A lone phenylalanine stands out among the leucines and arginines of the binding site on our target, the FlgN protein from Pyrinomonas. The site is almost entirely helical, and its partner here is a 94-residue minibinder. All structures and changes in binding below are computed, and none has been measured in the lab.

The target sequence: MALKKINAHADSLIELLIAQCRDLERLLELSRREAAALEREDFSALLETVRERATLGERLEVYHRQLAELRAEMGEDLAPGLKNEWASRTIELAMEIQAQDAETRAALILMRQKTGEQLALLKQARHQVSAYLNEGRRLPIACDRLA

The starting binder: MKIKEVIEKFKKALKEGPDAIEKLIEELEKKGINPEDILEELIEELQKGDLSPDEKSDAIGLMDDILFFFFFFRFKKFVKLFMEENKEFVEDDE

This is the structural model for those sequences.
């Protein structure tokens, strides 16, 4: 029972990682298209990419829950970390997507600078929120060590 | 909920900080207000060309807020959780 279940869970884990990577590859393409759409001020194209991005985001949340469940059932021996080719690819894609998203935000900031006198106030407020949201990058993940 | 009301709620939440923004996002989601529907209405208003400079700036700012909080920030949290599960011990973050 335990060995057969472990083998089945390992196959399911790999299938989920592959599906996750394919969705992340699509998400990177969408992120690039979002930036290009804003550069052209093509808001219809932007909306189309955002709608697909919403669908991918929901699927990524489902993958996350399913991966967490499988890893919990398999135990530490069968949770291979970043050495897995698919997990390494996922990190690579995630870094590229975040870099592209930063370019999209830069394009929006530039667009606002062209349009209004309210930009300084909004920039200040967003800087404070962005610093808060980036705090986890500089801090250890304290929630994992809550004891 | 009308787009101008959403814009004003985001402006207030931005001044109050990230906790208020998260509460606003939860409120909108509970009401079944999809971020893409908000964007569609914003884009329609921008394309009409009837917005004052302040209104246009607010609409673009809300577009940035929606993209950031509903998509970019949530994706960043996903990446953080994924790295934790695959590196197990993010001991270098000390």
């Amino acid at each position: 029972m335990a060995l057969k279940k472990i083998n089945a869970h390992a196959d399911s884990l790999i299938e989920l990682l592959i599906a996750q990577c394919r969705d992340l590859e699509r998400l990177l393409e969408l992120s690039r298209r979002e930036a290009a759409a804003l550069e052209r001020e093509d808001f219809s194209a932007l909306l189309e990419t955002v709608r697909e991005r919403a669908t991918l985001g929901e699927r990524l949340e489902v993958y996350h829950r399913q991966l967490a469940e499988l890893r919990a059932e398999m135990g530490e021996d069968l949770a291979p970390g970043l050495k897995n080719e698919w997990a390494s690819r996922t990190i690579e894609l995630a870094m590229e997507i975040q870099a592209q998203d930063a370019e999209t935000r830069a394009a929006l900031i530039l667009m606002r600078q062209k349009t209004g006198e309210q930009l300084a106030l909004l920039k200040q407020a967003r800087h404070q929120v962005s610093a808060y949201l980036n705090e986890g990058r500089r801090l250890p993940i304290a929630c994992d060590r809550l004891a | 909920m009308k787009i101008k009301e959403v814009i004003e709620k985001f402006k207030k939440a931005l001044k109050e900080g990230p906790d208020a923004i998260e509460k606003l996002i939860e409120e909108l989601e509970k009401k079944g207000i999809n971020p893409e529907d908000i964007l569609e209405e914003l884009i329609e208003e921008l394309q009409k060309g009837d917005l004052s400079p302040d209104e246009k700036s607010d609409a673009i700012g809300l577009m940035d807020d929606i993209l950031f909080f509903f998509f970019f920030f949530r994706f960043k949290k996903f990446v953080k959780l994924f790295m934790e599960e695959n590196k197990e011990f993010v001991e270098d973050d000390e």

That phenylalanine is target Phe43, which meets Ile43 and Met63 of the binder. The binder's third helix lies against target Leu47, Val50 and Arg51, while its long, phenylalanine-rich fourth helix runs from target Thr115 past Arg105 and Ala94 to Arg71. Each trial mutates the incumbent, meaning the best design so far, and is compared with it.

The first trial, p.Leu67Phe in the fourth helix, seems binding-neutral in the prediction. Binder Leu67 only grazes target Val50 and Leu108, whereas the larger ring rests on target Leu46 and Leu108. However, binder Met63 loses target Phe43 and binder Phe71 loses target Val50, so the new packing may simply replace old packing. The starting design remains the incumbent.

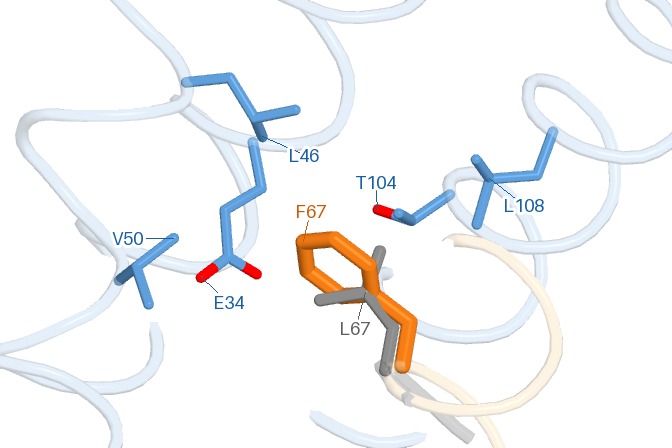
The p.Leu67Phe mutation near target Leu46, Val50 and Leu108, with the old side chain gray, the new one orange and target residues blue. These views use one predicted model apiece and draw its polar contacts as dashes; only those that persist from model to model count as bonds in the text.

Swap in p.Glu85Gln, farther along that helix, and the binder is predicted to bind much like the incumbent. The glutamate forms a salt bridge with target Arg71. In a shifted pose, the neutral glutamine instead hydrogen-bonds to target His64 and lies against it and target Leu67. One polar arrangement apparently substitutes for another, and Glu85 stays.

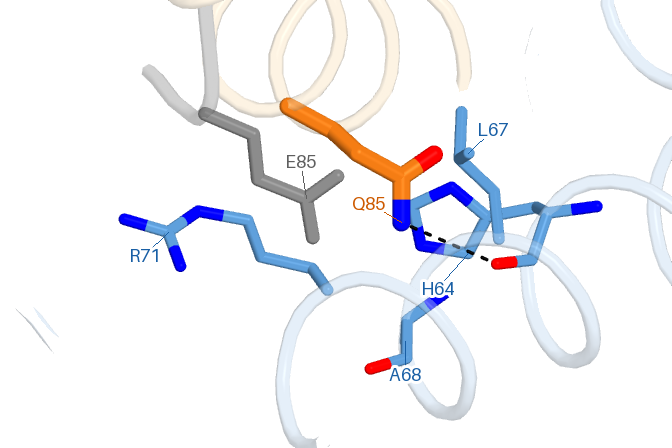
The p.Glu85Gln mutation with target His64, Leu67 and Arg71.

Judged against the incumbent, p.Glu36Met in the third helix confers diminished predicted binding. Binder Glu36 lies against target Arg51, but methionine only brushes target Val50 and Ala54, and the pose moves. A hydrophobic chain is plausibly a poorer neighbor for arginine than an acidic one. The mutation is dropped.

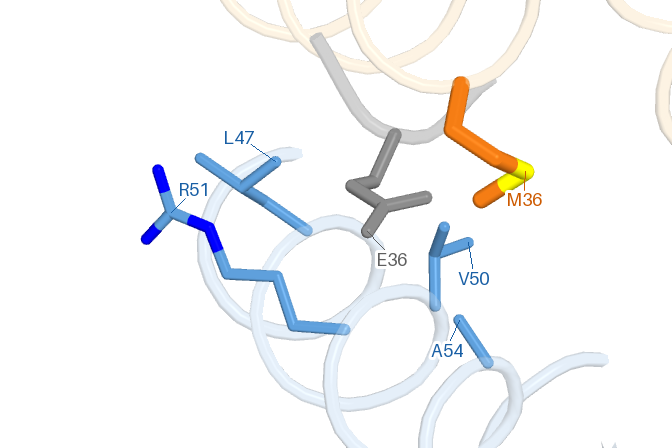
The p.Glu36Met mutation with target Val50, Arg51 and Ala54.

At first pass, p.Glu88Arg seems to leave modelled binding about where it is. Glu88, in the fourth helix, has no lasting contact with the target. As the pose shifts, the arginine leans on target Arg71 and makes a backbone hydrogen bond with target Lys83. Bringing two positive charges together may cancel those gains, and the incumbent stands.

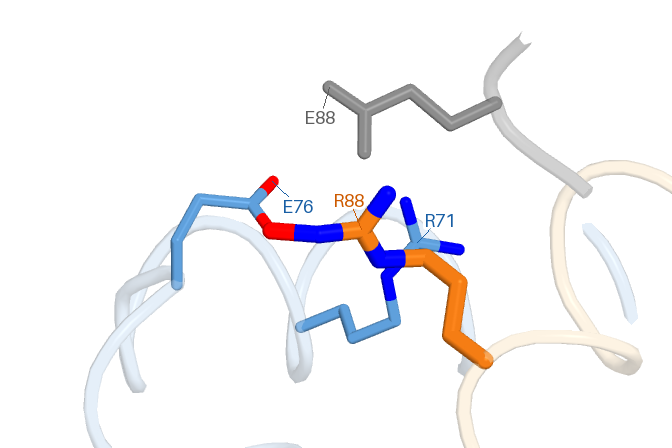
The p.Glu88Arg mutation with target Arg71 and Glu76, the old binder laid onto the new pose.

Put p.Asn86Glu into the same stretch and the model gives a weaker binder. The asparagine's hydrogen bond to target Arg71 becomes a salt bridge, with added packing on target Ala87. Those contacts look favorable and do not explain the decline, although an extra acid beside binder Glu85 could carry a cost. Asn86 is retained.

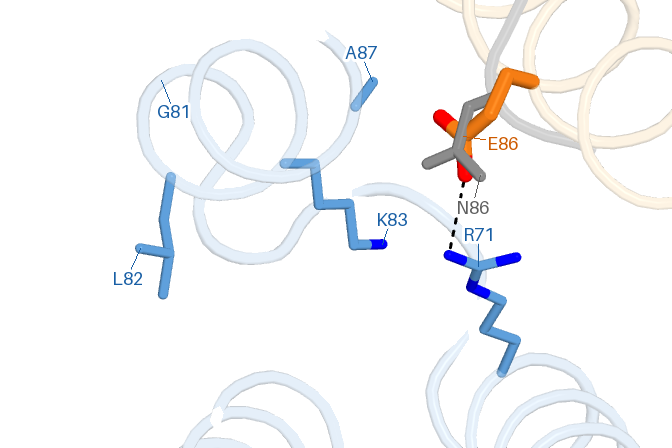
The p.Asn86Glu mutation with target Arg71, Lys83 and Ala87.

Relative to the incumbent, p.Leu39Thr greatly diminishes predicted binding. Leu39, in the third helix, sits against target Val50, while the variant cannot be placed reliably enough to read its contacts. Threonine is shorter, more polar and less comfortable in a helix, so either the hydrophobic contact or the helix itself may suffer. Leucine stays.

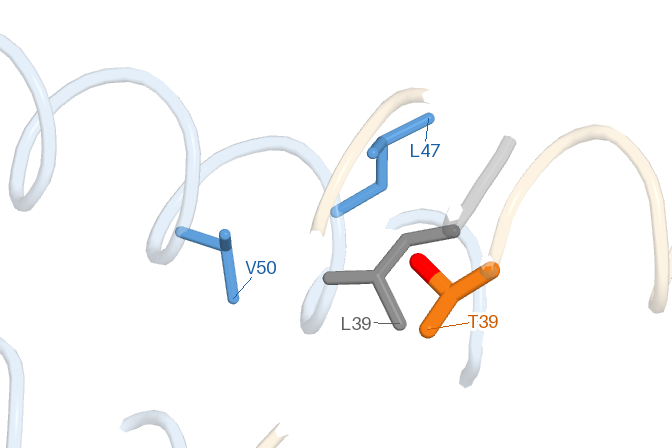
The p.Leu39Thr mutation with target Leu47 and Val50, the variant laid onto the earlier design's pose.

The next trial, p.Lys76Tyr in the fourth helix, seems to hurt modelled binding severely. The lysine makes only glancing contact with target Gln98, and the tyrosine variant finds no dependable pose. So light a contact cannot account for so large a change, though a bulky, uncharged ring might disturb its surroundings. The mutation is discarded.

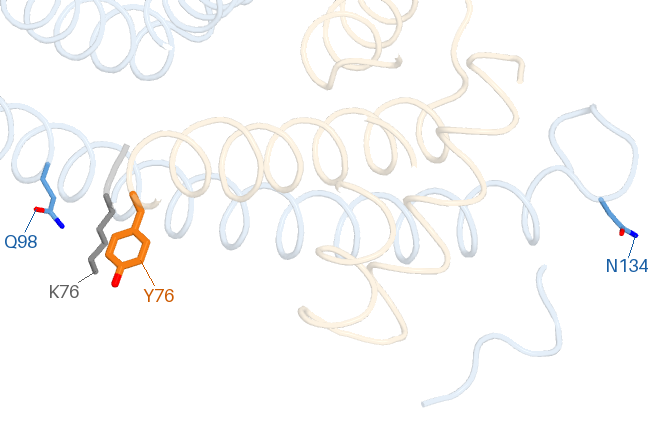
The p.Lys76Tyr mutation with target Gln98 and Asn134.

With p.Phe82Leu in the fourth helix, the design ends up a stronger binder by prediction. The phenylalanine touches target Ala87, Thr90 and Ile91. Leucine keeps only Thr90, while binder Asn86 settles against target Ala87. A smaller hydrophobic side chain may let this part of the helix seat better, even though it touches less itself. This variant becomes the incumbent.

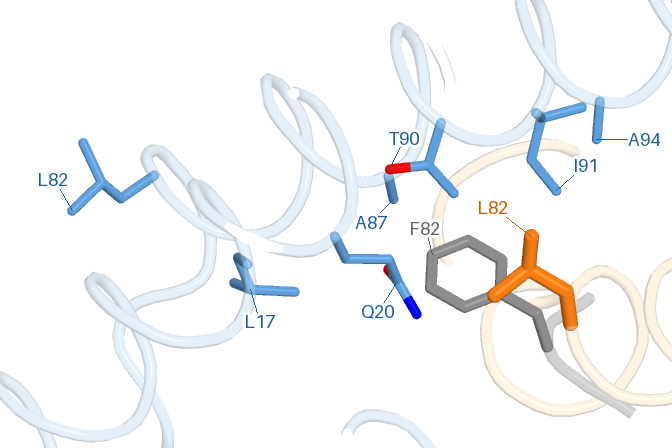
The p.Phe82Leu mutation with target Ala87, Thr90 and Ile91.

Set against this new incumbent, p.Asp37Thr confers much poorer predicted binding. In the incumbent, Asp37 of the third helix forms a salt bridge with target Arg51, whereas threonine holds no stable contact. Losing the charge pair is the simplest explanation, and it suggests that this arginine favors acidic neighbors. Asp37 is kept.

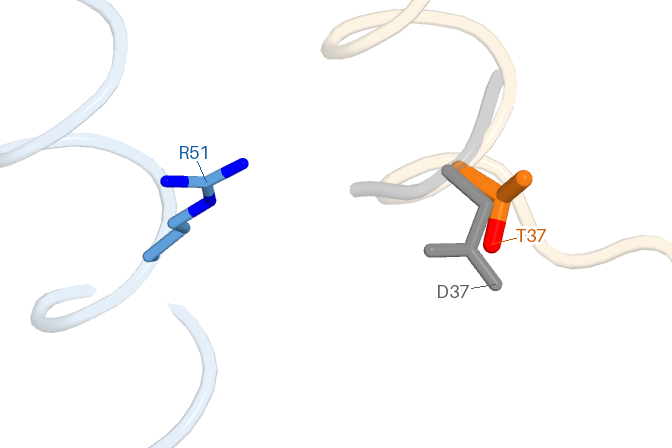
The p.Asp37Thr mutation with target Arg51.

A look at p.Val79Ile, in the fourth helix, suggests that it hurts predicted binding. Both side chains rest on target Ala94 and Gln98, but with isoleucine the pose moves. Binder Phe75 loses target Leu24 and Ala94, and binder Phe72 loses target Arg53, despite gains elsewhere. One extra methylene may be enough to unseat these rings, so valine remains.

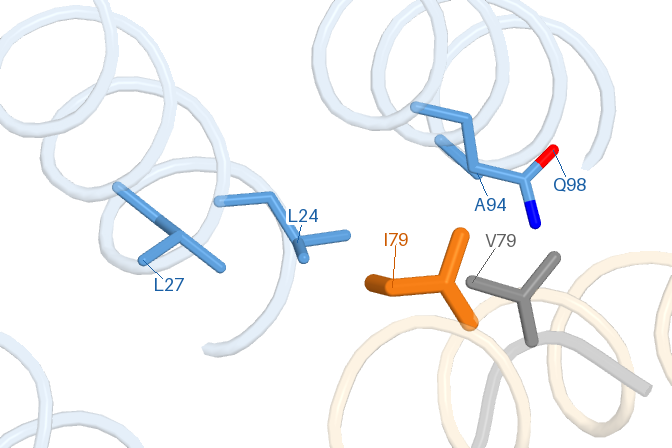
The p.Val79Ile mutation with target Leu24, Leu27, Ala94 and Gln98.

Swap in p.Phe71Leu and the binder is expected to be far weaker. From the middle of the fourth helix, the ring covers target Val50, Arg53 and Ala54, while leucine reaches only Val50. A broad aromatic face can lie along an arginine and cover small hydrophobic neighbors at once, which leucine seems too short to do. The mutation is set aside.

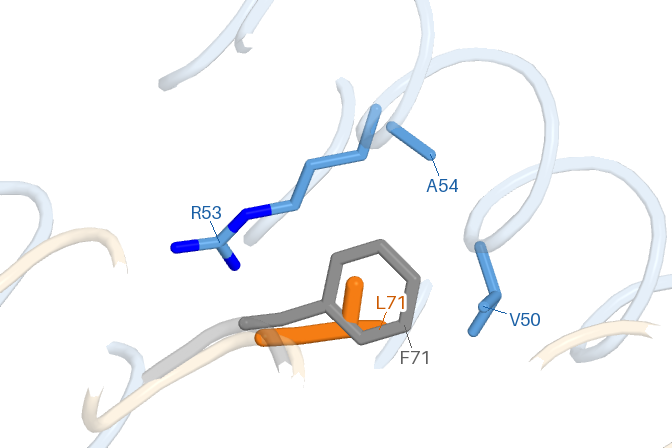
The p.Phe71Leu mutation with target Val50, Arg53 and Ala54.

Compared with the incumbent, p.Leu82Met lowers predicted binding. Methionine keeps leucine's contact with target Thr90 and extends to target Gln20 and Leu24. Meanwhile binder Asn86 trades its packing on target Ala87 for hydrogen bonds, and binder Phe89 leaves target Lys83 and Asn84. As with phenylalanine here, the longer reach may come at the expense of neighboring residues' fit. Leu82 carries forward.

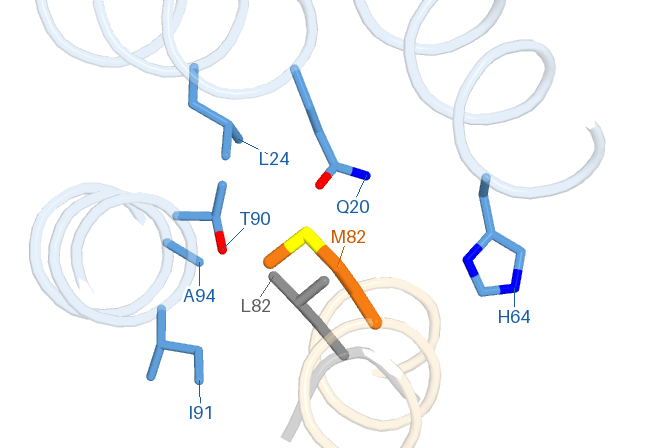
The p.Leu82Met mutation with target Gln20, Leu24 and Thr90.

In the model, p.Phe72Asp seems to hurt binding badly. This fourth-helix ring nestles among target Arg53, Asp101, Thr104 and Arg105. Nearby arginines might appear to invite an acid, but the short aspartate pairs with neither, gives up the packing and sits close to target Asp101. Lost surface and charge repulsion probably both contribute, and Phe72 stays.

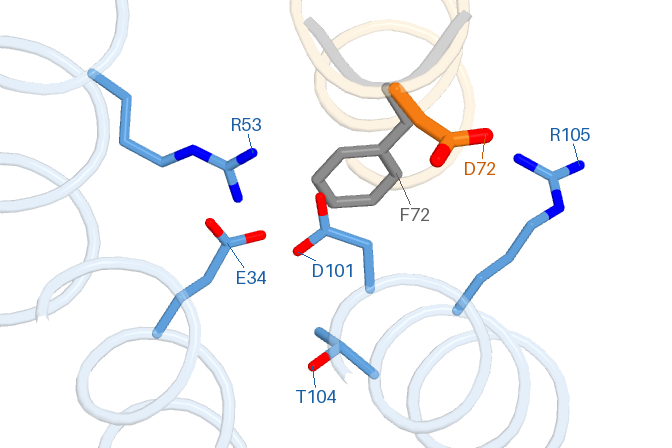
The p.Phe72Asp mutation with target Arg53, Asp101, Thr104 and Arg105.

Introduce p.Phe68Asn, one helical turn earlier, and the prediction is a weaker binder. Both residues lie against target Arg105, so the contact partner alone does not explain the difference. An aromatic face can interact favorably with arginine's positive charge, and a small amide is probably a poor substitute. The incumbent is unchanged.

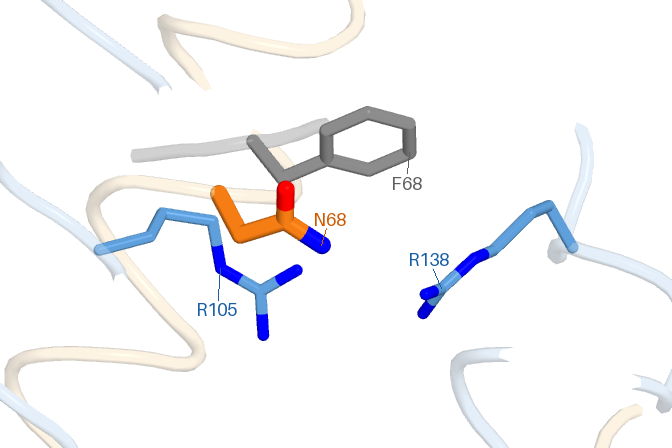
The p.Phe68Asn mutation with target Arg105 and Arg138.

Measured against the incumbent in the model, p.Phe71Met confers sharply diminished predicted binding. Methionine retains target Val50 and Arg53 but misses Ala54, and binder Phe89 loses target Lys83 and Asn84. Since both leucine and methionine fall well short, the position appears to need the breadth and rigidity of a ring as well as hydrophobicity. Phe71 is kept.

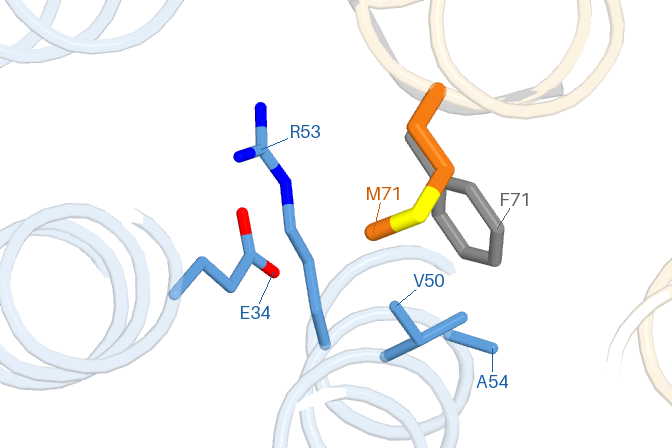
The p.Phe71Met mutation with target Val50, Arg53 and Ala54.

Back in the third helix, p.Glu36Ser seems to hurt predicted binding. Glutamate rests on target Arg51, whereas serine merely skims target Leu47, Val50 and Arg51. Taken with the methionine trial, this suggests that neither polarity nor length suffices alone, and that a long acidic chain suits the spot. Glu36 remains.

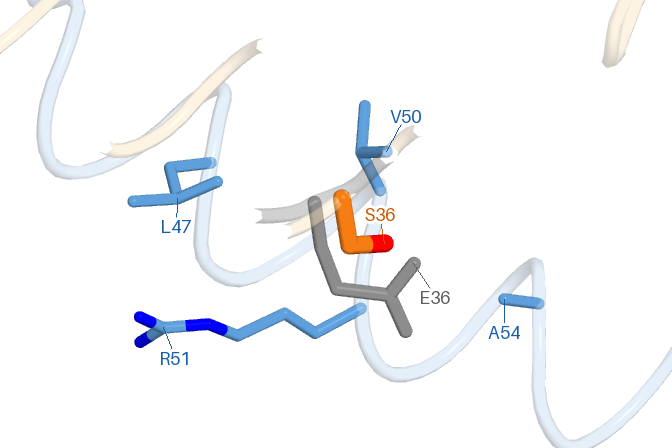
The p.Glu36Ser mutation with target Leu47, Val50 and Arg51.

Swap in p.Arg74Gln, in the fourth helix, and the binder comes out stronger in the prediction. Neither side chain keeps a contact with the target, so contacts offer no explanation. Removing a positive charge may help against an arginine-rich site, or the effect may lie within the binder. This variant, still carrying Leu82, becomes the incumbent.

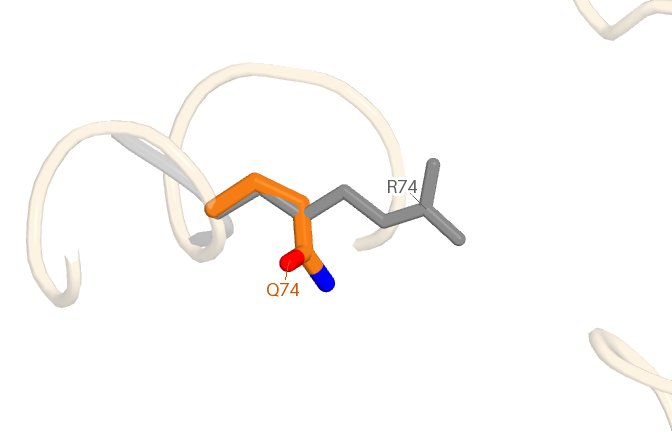
The p.Arg74Gln mutation, with no target residue close enough to be drawn.

Judged against that incumbent, p.Asp19Glu confers no real change in predicted binding. The position lies in the binder's second helix, and neither acid engages the target consistently. Keeping the charge while lengthening a side chain outside the interface would be expected to matter little. Asp19 stays.

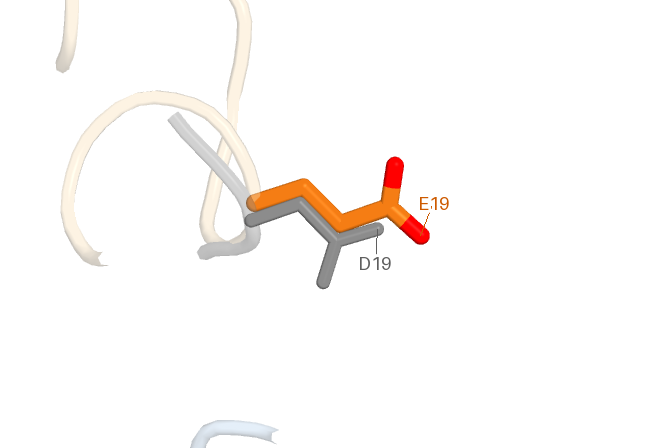
The p.Asp19Glu mutation, with the old binder laid onto the new pose and no target residue close enough to be drawn.

The best design overall carries p.Phe82Leu and p.Arg74Gln. It is predicted to bind far better than the starting binder, and its interface is modelled with confidence.

Its sequence: MKIKEVIEKFKKALKEGPDAIEKLIEELEKKGINPEDILEELIEELQKGDLSPDEKSDAIGLMDDILFFFFFFQFKKFVKLLMEENKEFVEDDE

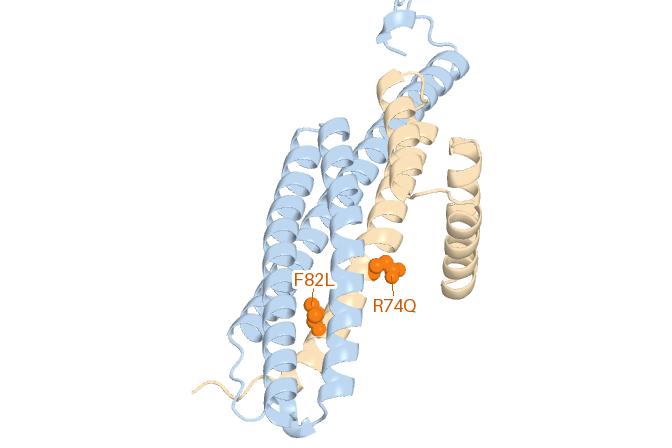
The whole final complex, with the target pale blue, the binder pale orange and the side chains that differ from the start as orange spheres.

Against this target, the predictions favor an aromatic core on the fourth helix. Binder Phe71 covers target Val50, Arg53 and Ala54, binder Phe72 fits among target Arg53, Asp101, Thr104 and Arg105, and binder Phe68 lies on target Arg105. Binder Phe75, never mutated here, extends that core over target Leu24, Leu27 and Ala94. Beyond it, compact hydrophobic side chains do best: Val79 against target Ala94 and Gln98, and Leu82 against target Thr90.

On the third helix, the predictions favor Leu39 against target Val50, and the acidic Glu36 and Asp37 near target Arg51, although the Asp37 salt bridge does not appear in every model. Other contacts go untested, including binder Glu40 with target Arg51, binder Asp64 with target Arg105, and binder Ile43, Leu46 and Met63 around target Phe43. Binder position 85 accepts glutamate or glutamine, and position 74 prefers glutamine to arginine without any steady contact.

The predictions argue against replacing the central rings with aliphatic or small polar side chains, putting an acid next to target Asp101, or removing the acids near target Arg51. They also disfavor threonine at binder position 39, tyrosine at 76, glutamate at 86 and extra bulk at 79 or 82. What they favor is broad aromatic coverage at the center, flanked by side chains that fit closely without displacing their neighbors.